The target is the probable nicotinate-nucleotide adenylyltransferase from Gammaproteobacteria bacterium, and the binder is a 65-residue minibinder.

Target sequence: MKNNTDTRIGIFGGAFDPIHLGHTIPLSEIKKTHDLSKIYFIPTNISNSKKKFFATPKQRIKMLEVCLDNKSYIIDDREIARGGISYTFETLSEISSENPNSKLYLILGLDKLNSITEWKDFEKIFEICNIIVSLRYSIDKPNKEPLIHKLLQSLILSDPAIFHRHPYGRIYIEQTSVINVSSTEIRRKLRNYASISDLVDPRLEKWLLENKVY

Starting binder sequence: METFEEKAERVVSEAAAYADDDEDGQRLLIKAVHLYFLYGSDPEEAERRLDEAGRLVEELRRRRR

In silico complex, binder last:
Amino acid sequence: MKNNTDTRIGIFGGAFDPIHLGHTIPLSEIKKTHDLSKIYFIPTNISNSKKKFFATPKQRIKMLEVCLDNKSYIIDDREIARGGISYTFETLSEISSENPNSKLYLILGLDKLNSITEWKDFEKIFEICNIIVSLRYSIDKPNKEPLIHKLLQSLILSDPAIFHRHPYGRIYIEQTSVINVSSTEIRRKLRNYASISDLVDPRLEKWLLENKVY
Amino acid sequence: METFEEKAERVVSEAAAYADDDEDGQRLLIKAVHLYFLYGSDPEEAERRLDEAGRLVEELRRRRR
């Protein structure tokens, strides 16, 4: 049954070097739970740290294309096309202008939320979108000691109905399936000729072995 | 004596009481959180703007009675 709810758009940025099941499984759960009509996958051009990625921008886009088969997943290369250091607020501003009648949801891991106050124009991010925190990497003590600054905790809502009434500025913590996978681990396994089965989409596994990117 | 951090926490808490169902409360909550994180290097300006946010929260409280 097709459900047209173009009022909620997810935004998911990252290096995707490579993309893996630790990205896609929690994201599919968030899409269902929050009734997101589409999710933008936005590969970073140059991180704020200026560390180089292992795969080229073209290769990272190709890896997304190989494994993302949901029509509601949009591969958006605007940060790569813009060039320079990728700043999340600039990307959000563009998407907001393109979708004036939609609520935007920035999807982050807990580590990214804990550093968000260091991002360029971070206060303006809270004026454009809501935030959904995926706990896909926080497996040690997910509910015992939140690593979130106490003033940011004041923005957290636990009732999804209340959360979705706000056009921006609020945070929802989503417990997702625990997927203990990282791009660093995958790259290490590939360099050592170890299996990456069950860590990435099988189509991506085949592509990575054929193309020897890592 | 109330530190800047304690004042910010108080203003945030007071604004949060209205933020779920009042647009002015929501805006004040976000601004108070912003002032805490962005004006650490300019304490006098952060203090002045936080004091203003506190007054606006008190006005909101009186309006909602």
């Amino acid at each position: 049954m097709k459900n047209n709810t173009d009022t909620r758009i997810g935004i998911f940025g990252g290096a995707f070097d490579p993309i893996h099941l630790g990205h896609t499984i929690p994201l599919s759960e968030i899409k269902k739970t929050h009734d997101l009509s589409k999710i933008y996958f936005i590969p970073t051009n140059i991180s704020n740290s200026k560390k180089k990625f292992f795969a080229t921008p073209k290769q990272r886009i190709k890896m997304l294309e190989v494994c993302l088969d949901n029509k509601s997943y949009i591969i958006d290369d605007r940060e790569i096309a813009r060039g320079g250091i990728s700043y999340t607020f600039e990307t959000l501003s563009e998407i907001s202008s393109e979708n004036p009648n939609s609520k935007l949801y920035l999807i982050l891991g807990l580590d990214k939320l804990n550093s968000i106050t260091e991002w360029k124009d971070f206060e303006k991010i809270f004026e454009i979108c809501n935030i959904i925190v995926s706990l896909r990497y926080s497996i040690d003590k997910p509910n015992k000691e939140p690593l979130i600054h106490k003033l940011l905790q004041s923005l957290i809502l636990s009732d999804p109905a209340i959360f979705h009434r706000h056009p921006y500025g609020r945070i929802y913590i989503e417990q997702t399936s625990v997927i203990n996978v990282s791009s660093t681990e995958i790259r290490r396994k590939l360099r050592n000729y170890a299996s990456i089965s069950d860590l990435v989409d099988p189509r991506l596994e085949k592509w990575l072995l054929e193309n020897k990117v890592y | 004596m109330e530190t800047f951090e304690e004042k910010a926490e108080r203003v945030v808490s007071e604004a949060a009481a209205y933020a779920d169902d009042d647009e002015d409360g929501q805006r004040l909550l976000i601004k108070a959180v912003h002032l805490y994180f962005l004006y650490g290097s300019d304490p006098e300006e952060a203090e002045r703007r936080l004091d203003e946010a506190g007054r606006l929260v008190e006005e909101l409280r009186r309006r909602r009675r």

Every structure and every change in binding described here was computed by a model that scores predicted interfaces; nothing was measured.

The first candidate carried the substitution Tyr36Met, in helix 2 of the binder. Computational scoring of Tyr36Met against the target placed it below the reference, which at this point was the starting design. Tyr36 had rested against His149 and Leu151 of the target. The model could not place Met36 with confidence, so its contacts cannot be read. Methionine is greasy enough for Leu151 but lacks tyrosine's ring and hydroxyl, which may be what was missed. The reference stayed unchanged.

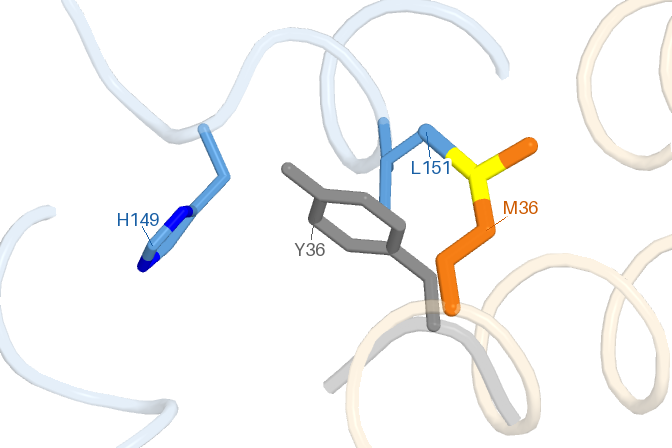
Close-up of Tyr36Met, with the old side chain in gray, the new one in orange, and target residues His149 and Leu151 in blue. Each close-up shows one of several predicted models, with close polar atoms joined by dashes; the discussion ignores those that don't recur across predictions.

The next candidate carried Phe37Thr, one position along helix 2. The binder bearing Phe37Thr was predicted to underperform the reference. Phe37 had touched four target residues: Thr117, Phe122, His149 and Leu152. No dependable position was found for Thr37. Threonine is much smaller and has no ring, so it probably could not fill the same space. Phe37 was kept.

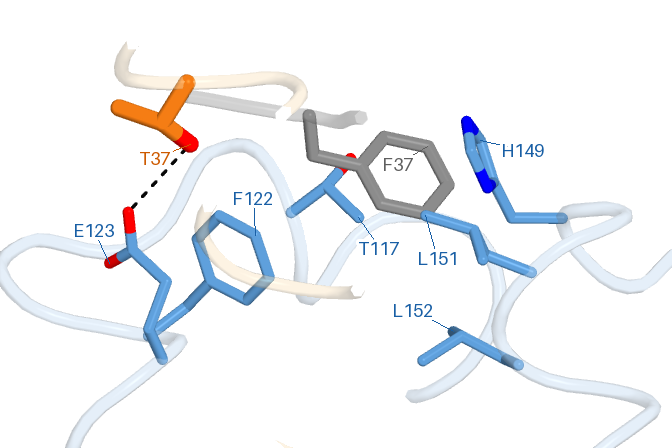
Close-up of Phe37Thr, with target residues including Thr117, Phe122, His149 and Leu152.

Here Arg64Phe was examined, near the binder's C-terminal end in helix 3. Binding to the target was predicted to be about unaffected by it. Neither Arg64 nor Phe64 made a steady contact with the target, which fits the flat result: a side chain that does not reach the target has little direct say in binding. The substitution was not carried forward.

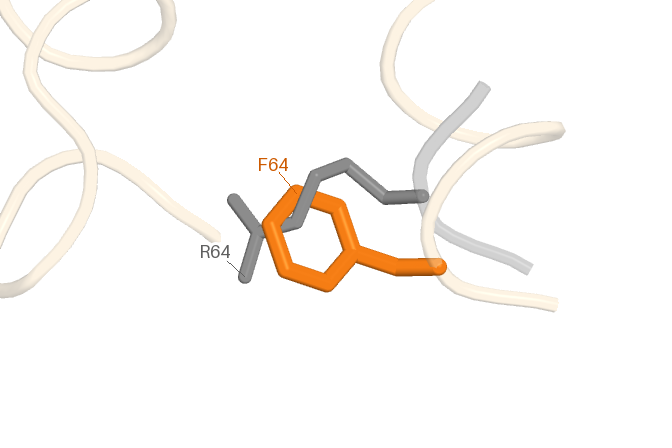
Close-up of Arg64Phe, where no target residue is close enough to be drawn.

The following candidate combined Asp20Glu/Tyr36Trp. The Asp20Glu/Tyr36Trp variant binds the target worse, according to the prediction. Asp20, in the loop after helix 1, had touched Ile162 and formed a salt bridge with Arg170 of the target; Tyr36 had its contacts with His149 and Leu151. Neither new side chain was placed reliably. Glutamate keeps the negative charge and tryptophan keeps an aromatic ring, but both are larger than what they replaced, so a poorer fit is possible at either site. The pair cannot show which one did the harm, and neither was kept.

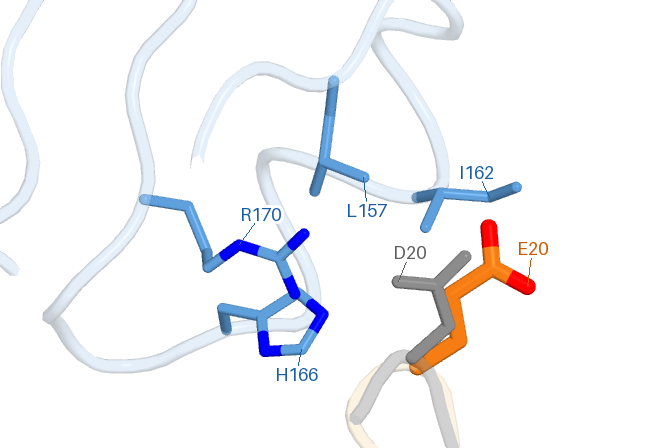
Close-up of Asp20Glu, with target residues including Ile162 and Arg170.

Next came Ile30Val/Arg65Ser, one substitution in helix 2 and one at the binder's C-terminus. The Ile30Val/Arg65Ser change seemed to help, by the model's estimate. Ile30 had rested against Tyr168 and Gly169 of the target; Val30 kept both and added Phe126. Position 65 had no steady contact before or after. The contacts therefore point towards the slightly smaller valine settling well here, but the two substitutions were never tested apart. Both were carried into the new reference.

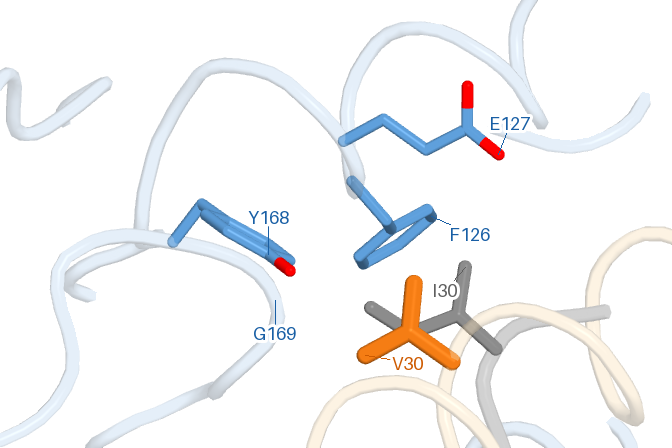
Close-up of Ile30Val, with target residues Phe126, Glu127, Tyr168 and Gly169.

On that background, Ala16Lys changed a residue in helix 1. Computational scoring of Ala16Lys against the target placed it above the reference. Ala16 had made no steady contact. Lys16 lay against Ser154 of the target, and its side chain hydrogen-bonded to that residue's backbone. It also brought a positive charge near Arg170, which should be mildly unfavorable. The new polar contact may have outweighed that cost. Lys16 joined the reference.

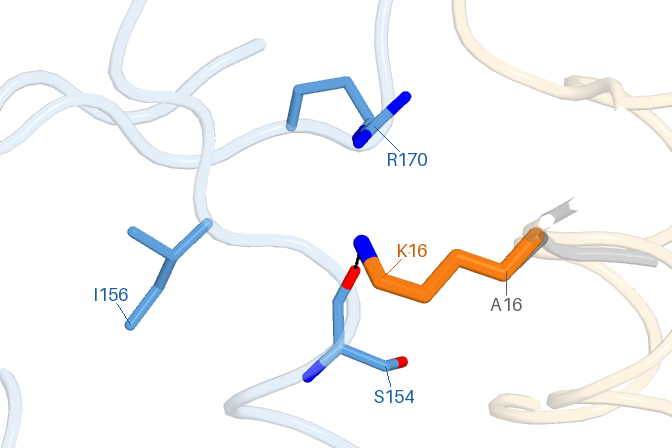
Close-up of Ala16Lys, with target residues Ser154, Ile156 and Arg170.

The next candidate paired Glu9Pro/Ala19Val. The binder bearing Glu9Pro/Ala19Val was predicted to underperform the reference by a wide margin. Glu9, in helix 1, had touched Lys150 and Leu151 of the target and formed a salt bridge with Lys150. Ala19, in the loop, had only slight contact with His166 and Arg170. Neither replacement could be located with confidence. Proline carries no charge to pair with Lys150 and tends to disrupt helices, so it is a plausible culprit, though the valine was not tested alone. Both were dropped.

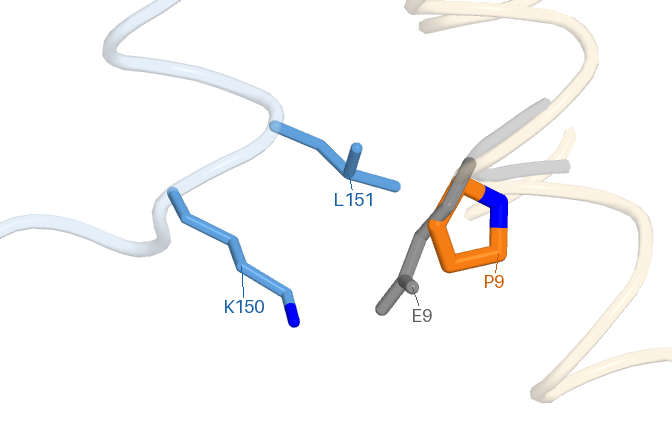
Close-up of Glu9Pro, with the variant laid onto the earlier design's pose and target residues Lys150 and Leu151 shown.

Here Asp20Ile was examined, a single substitution at the loop position seen earlier. Binding to the target was predicted to be greatly diminished by it. Asp20 had combined contact with Ile162 and a salt bridge to Arg170. Isoleucine might suit the first of these, but it has no charge for the second, and the model settled on no clear position for it. Losing the partner of Arg170 is the likely reason. Asp20 stayed.

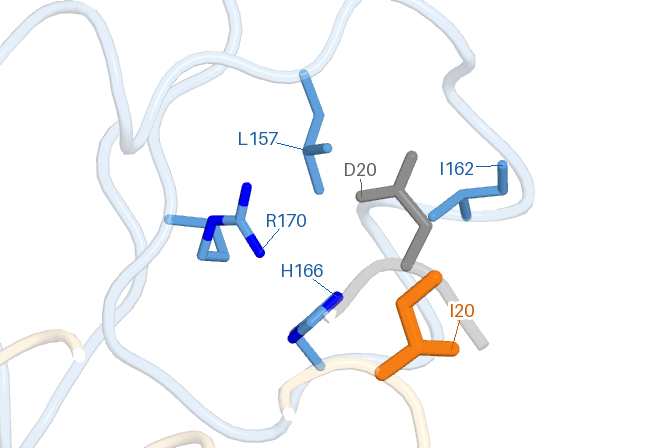
Close-up of Asp20Ile, with target residues including Ile162 and Arg170.

The next candidate joined Glu9Lys/Phe37His, from helices 1 and 2. The Glu9Lys/Phe37His variant binds the target much worse, by prediction. Lys9 kept only a faint contact with the target's Leu151, and its positive charge could no longer pair with Lys150. His37 still met Thr117 and Phe122 but lost His149 and Leu152. Lys16 and His34 of the binder also lost polar contacts. Either substitution could have contributed, and the pair does not separate them. The reference kept Glu9 and Phe37.

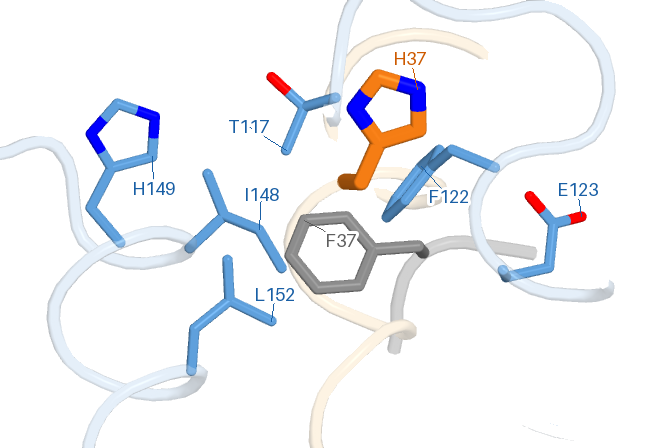
Close-up of Phe37His, with target residues including Thr117, Phe122, His149 and Leu152.

Val33Leu came next, in the middle of helix 2. The Val33Leu change seemed to hurt badly in the model's scoring. Val33 had nestled against Leu151 and Leu155 of the target, while Leu33 received no trustworthy placement. Both side chains are hydrophobic, so greasiness is not the difference; leucine's extra bulk may be. Valine was retained.

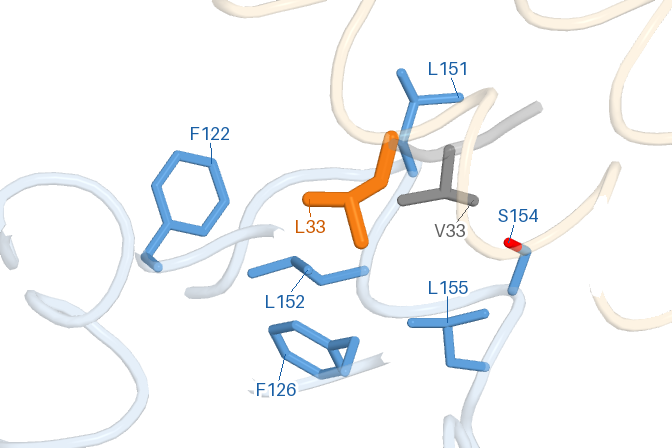
Close-up of Val33Leu, with target residues including Leu151, Leu152 and Leu155.

Asp20Tyr returned to the loop. Computational scoring of Asp20Tyr against the target placed it far below the reference. The contact with Ile162 and the salt bridge with Arg170 were again at stake, and again the new side chain had no reliable position. Tyrosine, like isoleucine, offers no negative charge to Arg170, and it is much larger than aspartate. Asp20 remained in place.

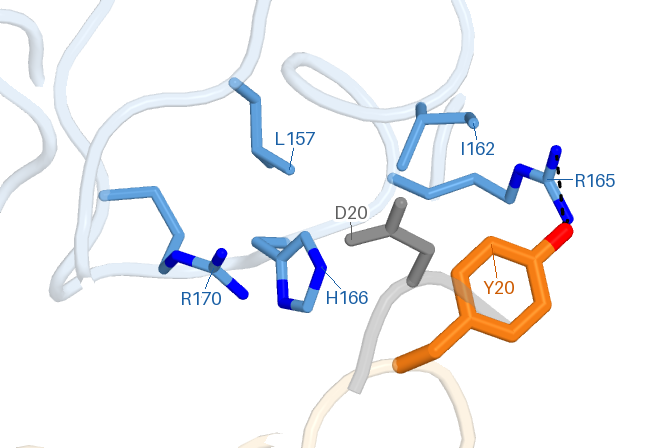
Close-up of Asp20Tyr, with target residues including Ile162, Arg165 and Arg170.

Arg27His/Leu29Ala then altered two residues of helix 2. The binder bearing Arg27His/Leu29Ala was predicted to underperform the reference by a wide margin. Arg27 had made only glancing contact with Tyr168 of the target, whereas Leu29 had sat against Leu155. Neither replacement was placed confidently. Alanine is too small to cover Leu155 as leucine did, which may explain the loss, but this pair alone cannot settle it. Neither was kept.

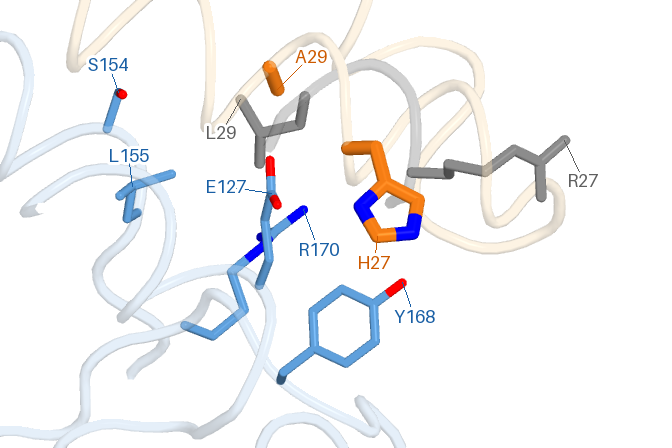
Close-up of Arg27His/Leu29Ala, with target residues including Leu155 and Tyr168.

Here Arg27Tyr was examined by itself. Binding to the target was predicted to be about unaffected by it. Tyr27 made the same marginal contact with Tyr168 that Arg27 had. Position 27 evidently tolerates at least this exchange, which shifts some suspicion for the previous result onto Leu29Ala, although histidine at 27 was never tested alone. The reference kept Arg27.

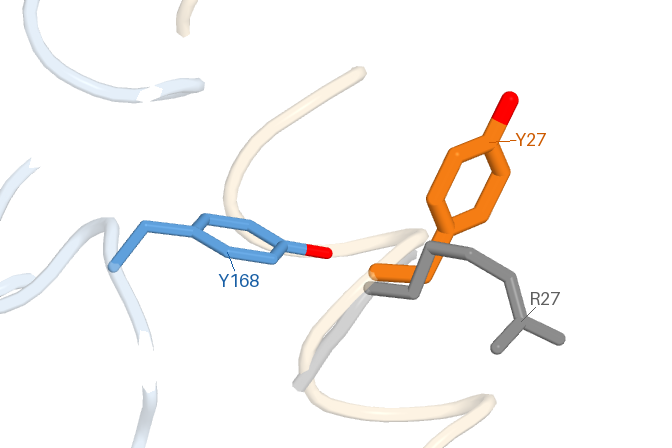
Close-up of Arg27Tyr, with target residue Tyr168.

His34Thr followed, also in helix 2. The His34Thr variant binds the target far better, by prediction. His34 had touched Glu123 and Glu127 of the target and hydrogen-bonded to Glu127. Thr34 gave up Glu127 but kept Glu123 and gained Phe122 and Phe126. Nearby, Val33 added contact with Leu152, and Leu38 with Phe122 and Glu123. Lys16 lost its hydrogen bond, yet the prediction still improved. A smaller side chain may let this stretch of helix sit better against the phenylalanines. Thr34 entered the reference.

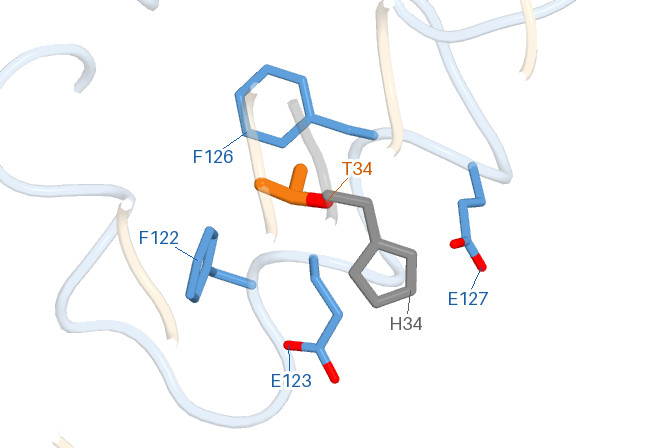
Close-up of His34Thr, with target residues Phe122, Glu123, Phe126 and Glu127.

Val33Leu was then tried again, now beside Thr34. The Val33Leu change seemed to hurt badly once more, as the model judged it. Val33 now touched Leu151, Leu152 and Leu155 of the target, and Leu33 again had no credible placement. The smaller neighbor at 34 did not make leucine acceptable, which is consistent with limited room at 33. Valine stayed.

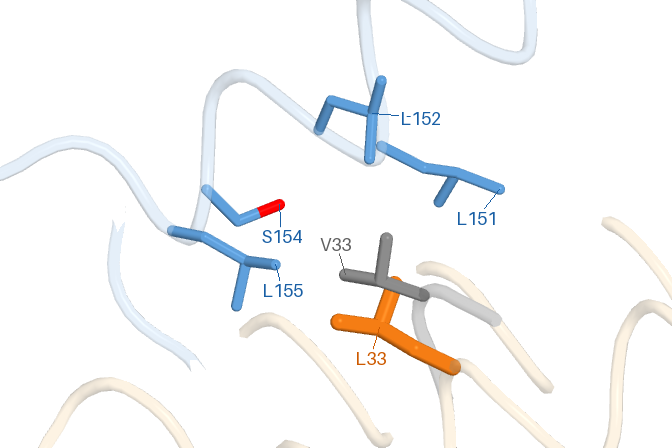
Close-up of Val33Leu in the Thr34 background, with target residues Leu151, Leu152, Ser154 and Leu155.

Phe37Ala tested the other neighbor. Computational scoring of Phe37Ala against the target placed it far below the reference. Of Phe37's four partners, Ala37 held only Phe122, losing Thr117, His149 and Leu152. Val12 and Leu38 of the binder lost contacts too. Alanine is simply too small to span that surface, which is the probable cause. Phe37 was kept.

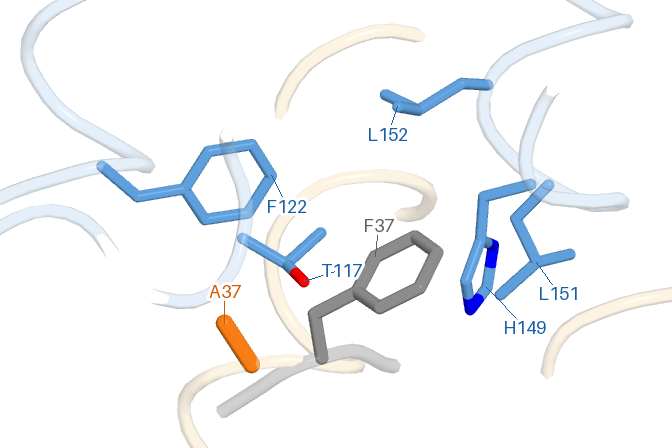
Close-up of Phe37Ala, with target residues Thr117, Phe122, His149, Leu151 and Leu152.

Val33Gln put a polar side chain at position 33. The binder bearing Val33Gln was predicted to underperform the reference by a wide margin. Gln33 could not be positioned confidently against the three target leucines. Glutamine is both longer and more polar than valine, and either property could count against it here. The reference stood.

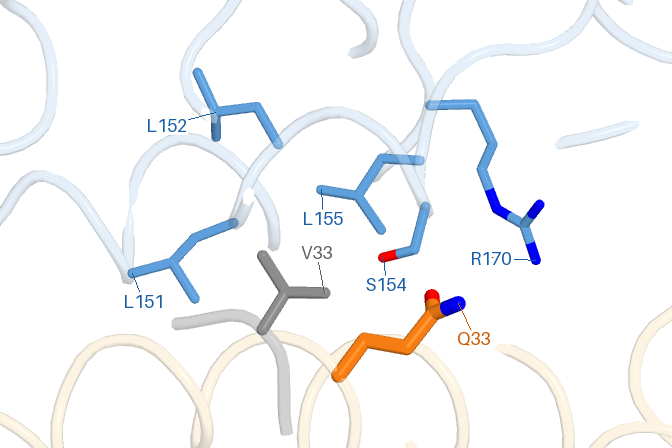
Close-up of Val33Gln, with target residues including Leu151, Leu152 and Leu155.

The overall best is therefore the design carrying Ala16Lys, Ile30Val, His34Thr and Arg65Ser, predicted to bind far better than the starting design.

Best binder sequence: METFEEKAERVVSEAKAYADDDEDGQRLLVKAVTLYFLYGSDPEEAERRLDEAGRLVEELRRRRS

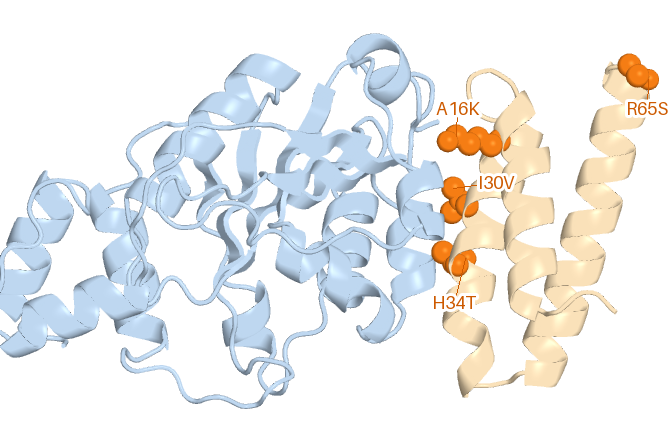
The whole final complex, with the target in pale blue, the binder in pale orange, and the side chains that differ from the start as orange spheres.

Taken together, the predictions favor a binder whose second helix presents a mostly hydrophobic face to this target. Position 37 wants a full phenylalanine: threonine and alanine both fell short, and histidine did so alongside another substitution. Position 33 wants valine, since neither the bulkier leucine nor the polar glutamine was accepted. Position 34 favors a small threonine near Phe122 and Phe126 over histidine. Valine at 30 looks suitable and leucine at 29 looks important, but each rests on a paired test. Tyrosine at 36 is best left alone; methionine was worse, and tryptophan was tried only in company.

Charge matters most clearly at position 20, where aspartate faces Arg170. Uncharged replacements were strongly disfavored, and glutamate remains unresolved. Lysine at 16 helped when introduced, though its hydrogen bond was later lost without spoiling the design. Glutamate at 9 was changed only in pairs that failed, and it makes no listed contact in the best design, so its value is uncertain. Positions 27 and 64 each accepted one aromatic replacement with little effect, so they offer less to gain. What to avoid is shrinking Phe37, enlarging Val33 or making it polar, and removing the negative charge opposite Arg170.